# Minibinder variants against an Fe2OG dioxygenase domain-containing protein

The target was an Fe2OG dioxygenase domain-containing protein from Pseudomonadota.

Target sequence: MADPRPPQEDGIIDLWPTKIVRRRIVDCESANKDLVKLVRELERDNKKLTTDYLAPDLFNMDHPAVNWLRDSVNGTVIEYLRQLGIDYAVNWTITGWPNVNRFGDYHDTHNHPWSYLSGTYYVKMPASRETLQSRSDVRPGCITFYDPRPGVNMQAIKNDPYVDPEYTVLPEPGLMLLWPAFVNHFVHPNLSKETRISISFNIVLKWSDEYLPDQS

Starting binder: SSRREFDYEQQRHEGMQFMNTLLEQMEEQGADPEKIRRLKELIKEFAENPQLSSHEARRRLRDILLN

Here is the predicted structure of the unmutated complex.
Amino acid sequence: MADPRPPQEDGIIDLWPTKIVRRRIVDCESANKDLVKLVRELERDNKKLTTDYLAPDLFNMDHPAVNWLRDSVNGTVIEYLRQLGIDYAVNWTITGWPNVNRFGDYHDTHNHPWSYLSGTYYVKMPASRETLQSRSDVRPGCITFYDPRPGVNMQAIKNDPYVDPEYTVLPEPGLMLLWPAFVNHFVHPNLSKETRISISFNIVLKWSDEYLPDQS
Amino acid sequence: SSRREFDYEQQRHEGMQFMNTLLEQMEEQGADPEKIRRLKELIKEFAENPQLSSHEARRRLRDILLN
């Protein structure tokens, strides 16, 4: 990715790619056990943990498992920026919160208008395929991302790269997802008897004049 | 909760925090006074007008920064 800018020559030009990162974090088992313990302790002290947007930011904690996760998130952001071809200093903060999802819990379609990137790390997923729902139009335990372009898929043909407006993932423990904060996504209900635990986060840029285009 | 919605109020809270932090940084760095004035106006309107969505406010913020 030497130069991400669109060409100004004759030809076929690719515009507006949307990059989503899927990264399986290796050797995550010990950290995940510690994160489960931490999240359950936090929920014990705050019964509305998952929805309390005023609770202390998870990433402000000095805790070994949080520090491990922060490093993993930072590494994923660095890779994302490298793939964009960004060659100047970019600084950010991470804000984040745990999600404890029991039977029927979901997160409605949304995005994050005040962030640069958003992501989720999956700590614990239900191990059982057992589900209490038989509907064919549900995707329990999944997350779906939607094509952010207006009017996409109004007409399409077979094998057109734009034919499918949705990208759906069934996560595993240790999966990190990272995407542009403007991408709408839906966290499908947990329809199992076991708890899903994930850590959601936003990457918020620190201001720099280097982000502005050059003035002439 | 199981139905943790991205609350309209949460997005507004995050927007106020973001824009106020940005304003402080721009004032400390001596940014263009006209951009600072326009940002102050946007912050005031966002705080006072619950019908101004986060997405629209973000679009107007982009215009302030680029122009």
């Amino acid at each position: 990715m030497a130069d991400p800018r669109p060409p100004q020559e004759d030809g076929i030009i690719d515009l507006w790619p949307t990059k989503i990162v899927r990264r399986r974090i290796v050797d995550c088992e010990s950290a995940n056990k510690d994160l489960v313990k931490l999240v359950r302790e936090l929920e014990r002290d705050n019964k509305k943990l998952t929805t309390d947007y005023l609770a202390p930011d998870l990433f402000n904690m000095d805790h070994p498992a949080v520090n491990w996760l922060r490093d993993s998130v930072n590494g994923t952001v660095i890779e994302y920026l490298r793939q964009l071809g960004i060659d100047y200093a970019v600084n950010w903060t991470i804000t984040g919160w745990p999600n404890v999802n029991r039977f029927g819990d979901y997160h409605d379609t949304h995005n994050h208008p005040w962030s640069y990137l958003s992501g989720t790390y999956y700590v614990k997923m239900p191990a059982s395929r057992e589900t209490l729902q038989s509907r064919s139009d549900v995707r329990p335990g999944c997350i779906t991302f939607y094509d952010p372009r207006p009017g996409v898929n109004m007409q399409a043909i077979k094998n057109d790269p734009y034919v499918d407006p949705e990208y759906t993932v069934l996560p595993e423990p240790g999966l990190m997802l990272l995407w542009p904060a403007f991408v709408n996504h839906f966290v499908h209900p947990n329809l199992s008897k076991e708890t899903r635990i994930s850590i959601s986060f936003n990457i918020v840029l620190k201001w720099s004049d280097e982000y502005l285009p050059d003035q002439s | 909760s199981s139905r943790r919605e991205f609350d309209y109020e949460q997005q507004r809270h995050e927007g106020m925090q973001f824009m106020n932090t940005l304003l402080e940084q721009m004032e400390e760095q001596g940014a263009d006074p006209e951009k600072i004035r326009r940002l102050k106006e946007l912050i005031k309107e966002f705080a006072e007008n619950p019908q101004l969505s986060s997405h629209e406010a973000r679009r107007r913020l982009r215009d302030i920064l680029l122009n």

All structures and outcomes here came from computational prediction, and none was measured at the bench.

## Helix 1 and the edges of the interface

The first mutant combined E9W, E14F and Q25V in binder helix 1 and was strongly disfavored by the calculation. E9 had only grazed target Y53, and E14 target W114, while Q25 had rested on target W207 and hydrogen-bonded to its backbone. The mutant could not be placed reliably on the target. Crowding by two new aromatic rings or loss of the hydrogen bond may have been responsible, but the effects could not be separated.

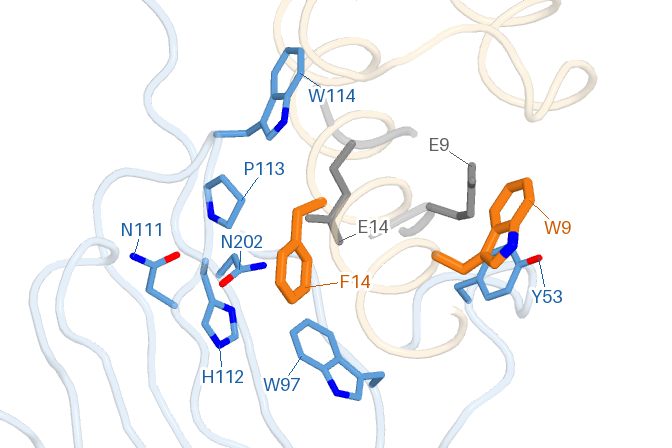
Binder mutations E9W and E14F, with old side chains in gray, new ones in orange, and target residues including Y53, W97 and W114 in blue. These views use one predicted model apiece and draw its polar contacts as dashes; some don't hold up in repeat predictions, and the text doesn't count them.

R4P, near the binder's N-terminus, left predicted binding about the same. The arginine had lain against target W97 and H107, with a backbone hydrogen bond to H107, whereas proline merely brushed target D108. Those contacts therefore appeared dispensable, and the starting binder remained the current lead.

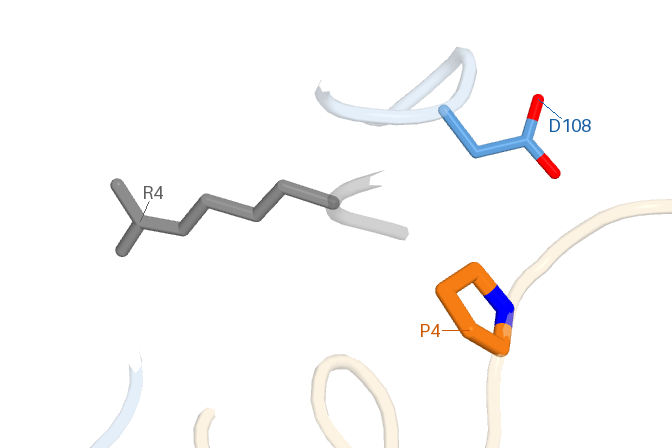
R4P beside target D108, with the old binder laid onto the new pose.

K35L, in helix 2, came out level in the prediction and was not kept. The lysine's faint contact with target L212 gave way to a leucine with no consistent partner, and the binder shifted on the target. This peripheral lysine seemed to contribute little.

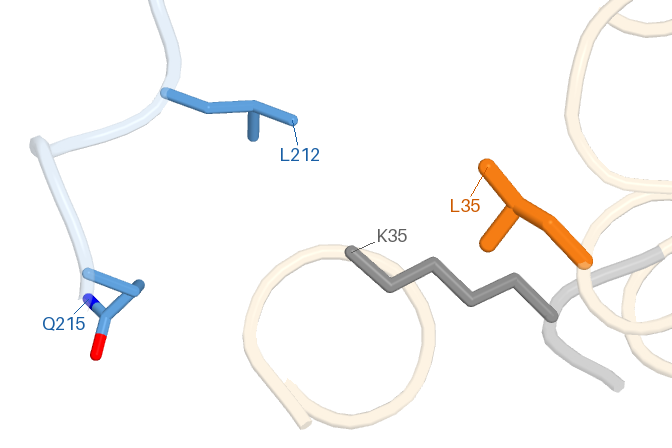
K35L with target L212 and Q215.

Pairing R4S with S54E, in helix 3, was predicted to impair binding. S54 had nestled against target P113 and W114 and hydrogen-bonded to W114; glutamate hardly touched either, and the new S4 only skimmed target D108. As the pose shifted, binder L66 left target P213 and binder R3 gained a hydrogen bond to the backbone of target Y106. Since position 4 had tolerated proline, the longer, charged side chain at 54 was the likelier cause, though this mutant did not isolate it.

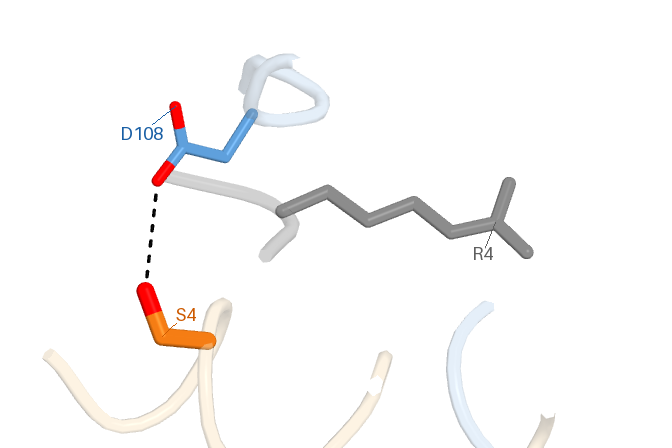
R4S near target D108, with the old binder superimposed on the new pose.

## Helix 1 at target K206 and W207

Q25E was predicted to boost binding and became the current lead. Glutamate preserved the glutamine's hydrogen bond to the backbone of target W207 and now leaned against target K206. Binder Q29 also gained a hydrogen bond to that backbone. A negative charge beside the lysine, on a side chain of nearly unchanged size, plausibly explained the gain.

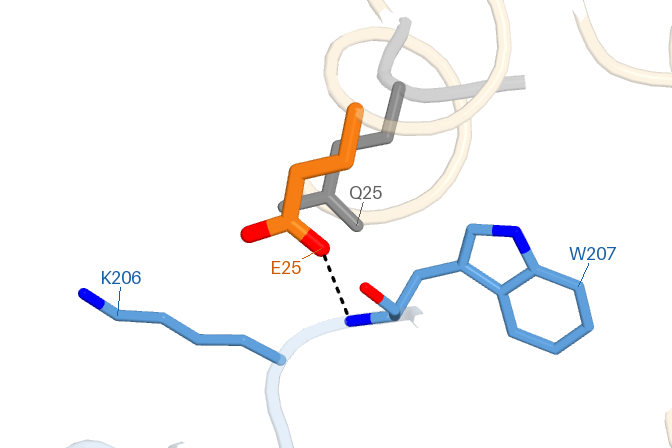
Q25E with target K206 and W207.

## Around target P113 and W114

With G15Y in helix 1, the binder fell far behind the current lead in the prediction. Glycine had made only glancing contact with target W114, and the tyrosine mutant yielded no trustworthy pose. Having no side chain, glycine probably left room for the target's tryptophan that a bulky ring would fill.

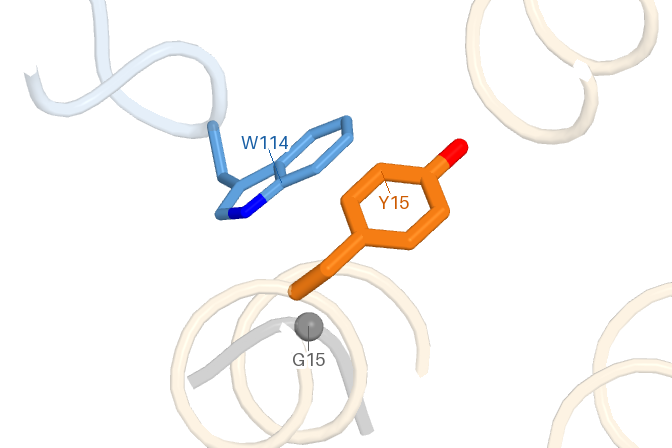
G15Y next to target W114.

F18H made no appreciable difference to the calculation and was not carried forward. Phenylalanine had touched both target W114 and V204. Histidine retained only W114, while binder R3 settled against target T51. A smaller, more polar ring was apparently adequate in this background.

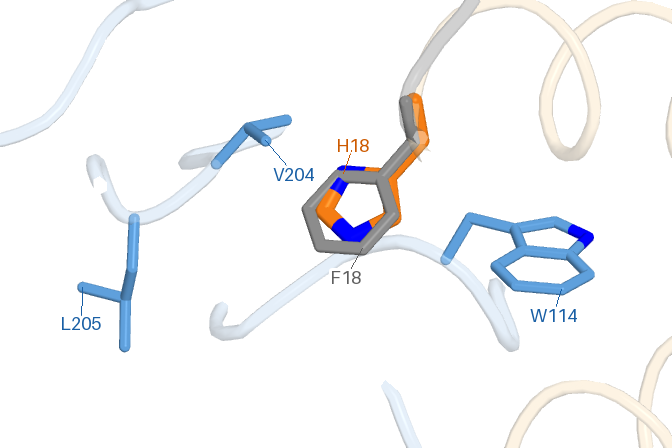
F18H among target W114, V204 and L205.

The helix 2 mutant F46W was less likely to bind, by the model. Either ring lay against target W114, but with tryptophan several helix 1 interactions disappeared: the R4 salt bridge to target D108, E9 packing against target Y53, and the Q11 hydrogen bond to the backbone of target N111. The larger ring may have altered how the whole helix bundle sat.

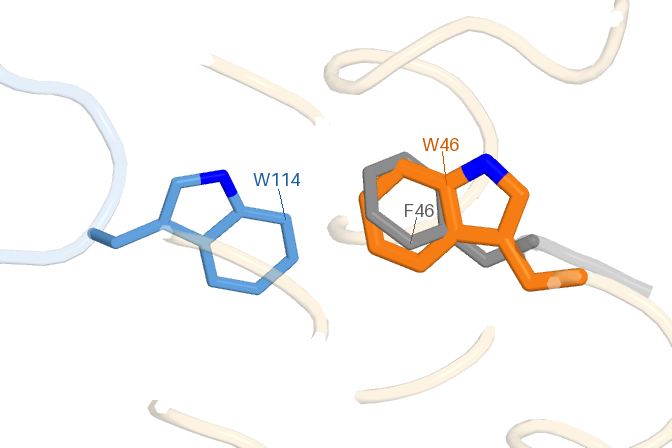
F46W beside target W114.

Together, R3D, Q11M and S54Y were predicted to diminish binding. Aspartate lost R3's light touch on target T51. Methionine maintained Q11's contacts with target P113 and W114, but its nonpolar side chain lost the hydrogen bond to the backbone of target N111. Tyrosine still met target P113 and W114, without serine's hydrogen bond. Binder E9, F46 and H55 also lost packing, suggesting a wider disturbance that could not be assigned to one mutation.

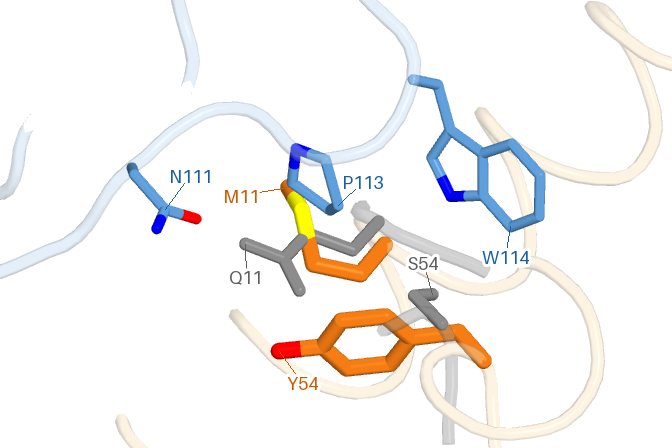
Q11M and S54Y with target N111, P113 and W114.

The calculation disfavored Q11E combined with F18L. Glutamate, which lacks glutamine's amide donor, lost the hydrogen bond to the backbone of target N111, and leucine reached target W114 but not V204. The binder's R4 salt bridge also went, as did the packing of E9 against target Y53 and of S54 against target P113. F18H had given up V204 without penalty, so suspicion fell on Q11E or on the missing ring at 18.

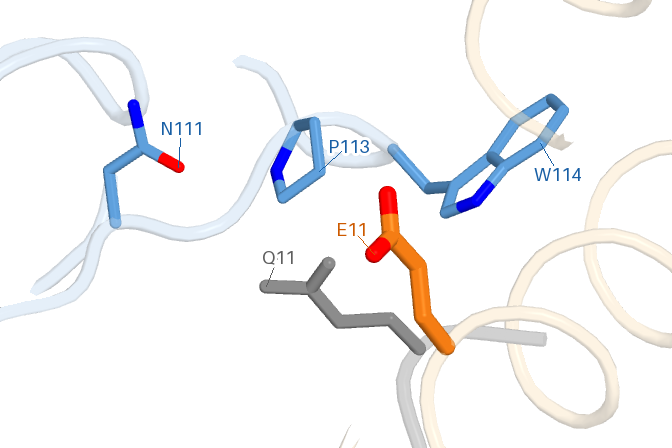
Q11E with target N111, P113 and W114.

F18Y with R58V, in helix 3, came out ahead in the prediction, and both joined Q25E in the current lead. Tyrosine covered target W114 and V204 just as phenylalanine had. Valine stayed against target P113 and W114 while giving up arginine's hydrogen bond to the P113 backbone. A compact nonpolar group may suit those two rings, but the contacts neither explained the gain nor showed which mutation supplied it.

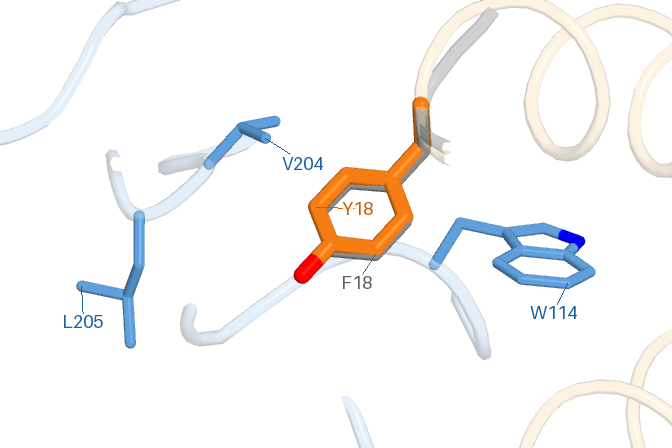
F18Y among target W114, V204 and L205.

A mutant carrying K35R, S54D and L66V was less likely to bind than the current lead, according to the model. Arginine lightly touched target D209 as well as L212, aspartate retained serine's contacts with target P113 and W114, and position 66 traded target P213 for L212. Binder F6 gained packing against target H107 and H110. Charge at 54 or the shorter reach at 66 could have outweighed that addition.

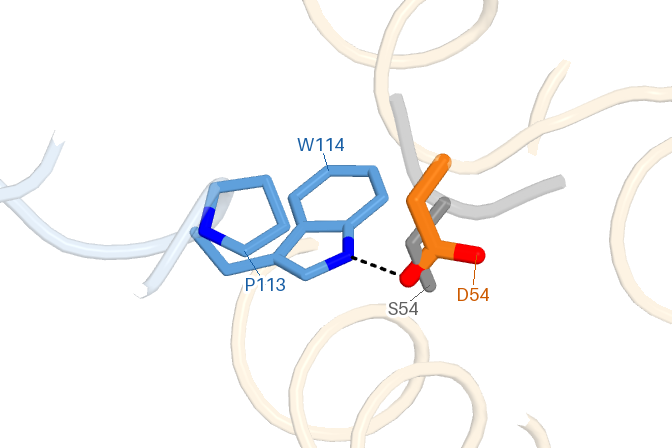
S54D beside target P113 and W114.

E14N plus Y18H was predicted to impair binding. Position 14 lost a marginal contact with target N202, and histidine kept target W114 but lost V204. Histidine had earlier matched phenylalanine, so the result fitted an advantage for tyrosine, although removing the charge at 14 could also have mattered.

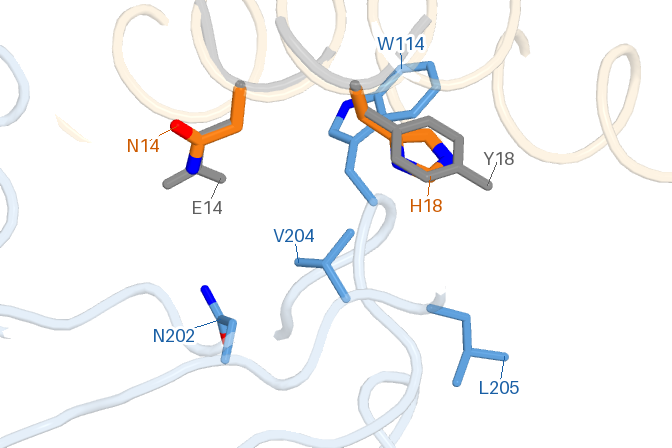
E14N and Y18H with target W114, N202, V204 and L205.

## The start of helix 1 at target T51 and D108

R3N, F6R and Q17I were jointly predicted to improve binding, and all three entered the current lead. Position 3 exchanged a hydrogen bond to the backbone of target Y106 for packing against target D108. F6 had no stable partner by this stage, whereas arginine reached target T51. Neither residue at 17 engaged the target consistently. The new side chains at 3 and 6 may have fitted these polar loops better, but no mutation was tested alone.

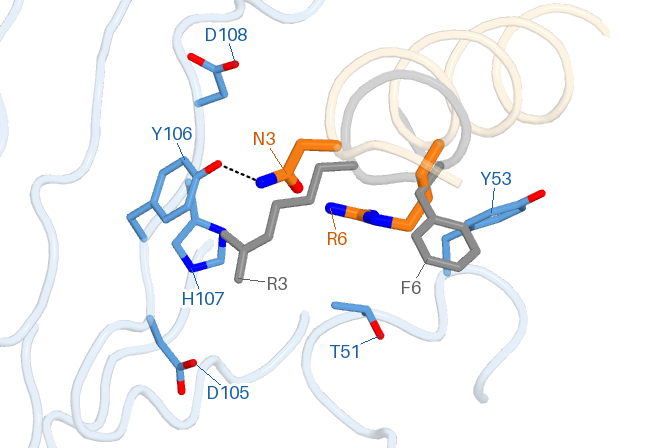
R3N and F6R with target residues including T51, Y106 and D108.

## Beside target W207 and W114

M26V, in helix 1, was neutral in the prediction and was not adopted. Both side chains rested against target W207, suggesting that a smaller hydrophobic residue sufficed there.

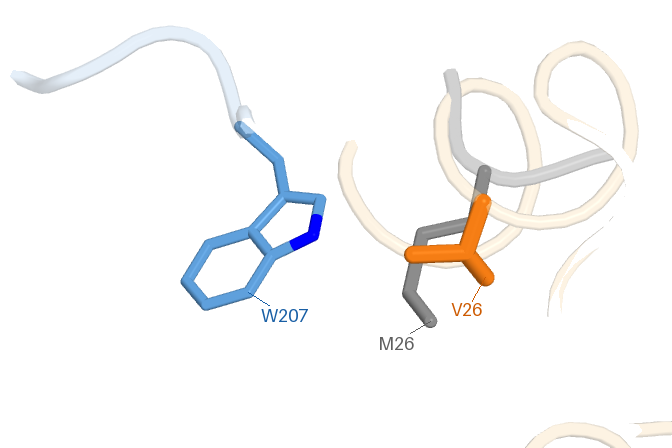
M26V next to target W207.

S54D on its own was disfavored by the calculation. Like serine, aspartate lay against target P113 and W114 and hydrogen-bonded to W114, so the contacts did not account for the drop. The cost of partly burying a carboxylate between nonpolar rings was a plausible cause. The glutamate and tyrosine mutants were also consistent with a preference for a small, neutral residue here.

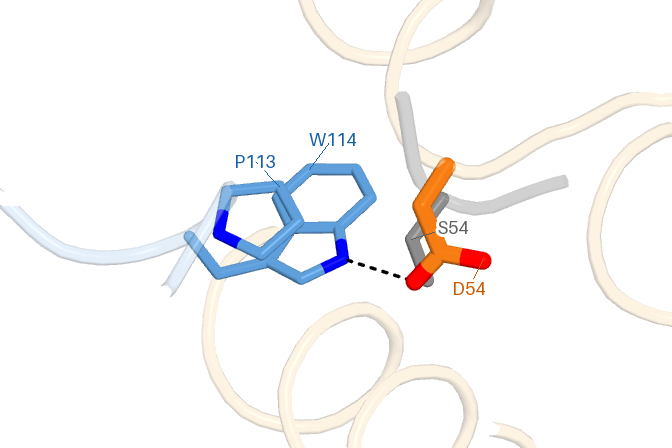
The single mutation S54D with target P113 and W114.

## The whole interface

The best design carried R3N, F6R, Q17I, F18Y, Q25E and R58V. It came out far ahead of the starting binder in the prediction, with a confidently modelled interface.

Final binder: SSNRERDYEQQRHEGMIYMNTLLEEMEEQGADPEKIRRLKELIKEFAENPQLSSHEAVRRLRDILLN

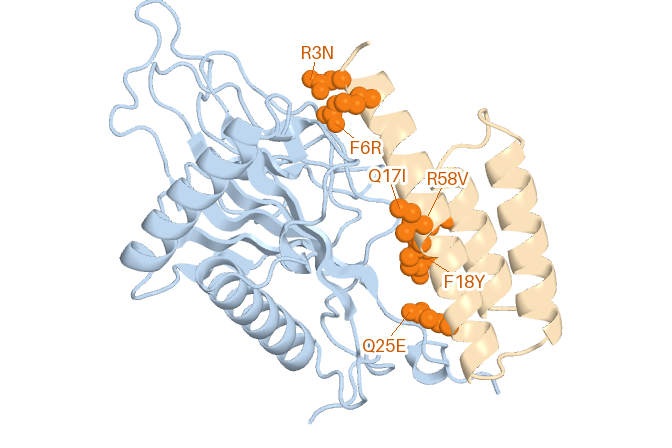
The final complex, with the target in pale blue, the binder in pale orange, and side chains that differ from the start as orange spheres.

The predictions favored a binder built around two target tryptophans. Target W114 was enclosed by binder Y18, M19, F46, S54, A57 and V58, while binder Q11 and H55 lay against target P113 and hydrogen-bonded to target N111. The preferred binder pattern there was glutamine at 11, glycine at 15, an aromatic ring at 18, phenylalanine at 46 and a small, neutral hydrogen-bonding residue at 54, with Y18 and V58 favored as a pair.

Target W207 took hydrophobic side chains at binder positions 22, 26 and 65, and hydrogen bonds to its backbone from 25 and 29. Glutamate was preferred to glutamine at 25, beside target K206. The binder's N-terminal end was more permissive, and N3 and R6 were favored in combination with I17.

The calculations argued most clearly against added bulk at binder positions 15 and 46 and an acidic residue at 54. Less directly, through combined mutations, they also argued against giving up the side-chain hydrogen bonds at 11 and 25.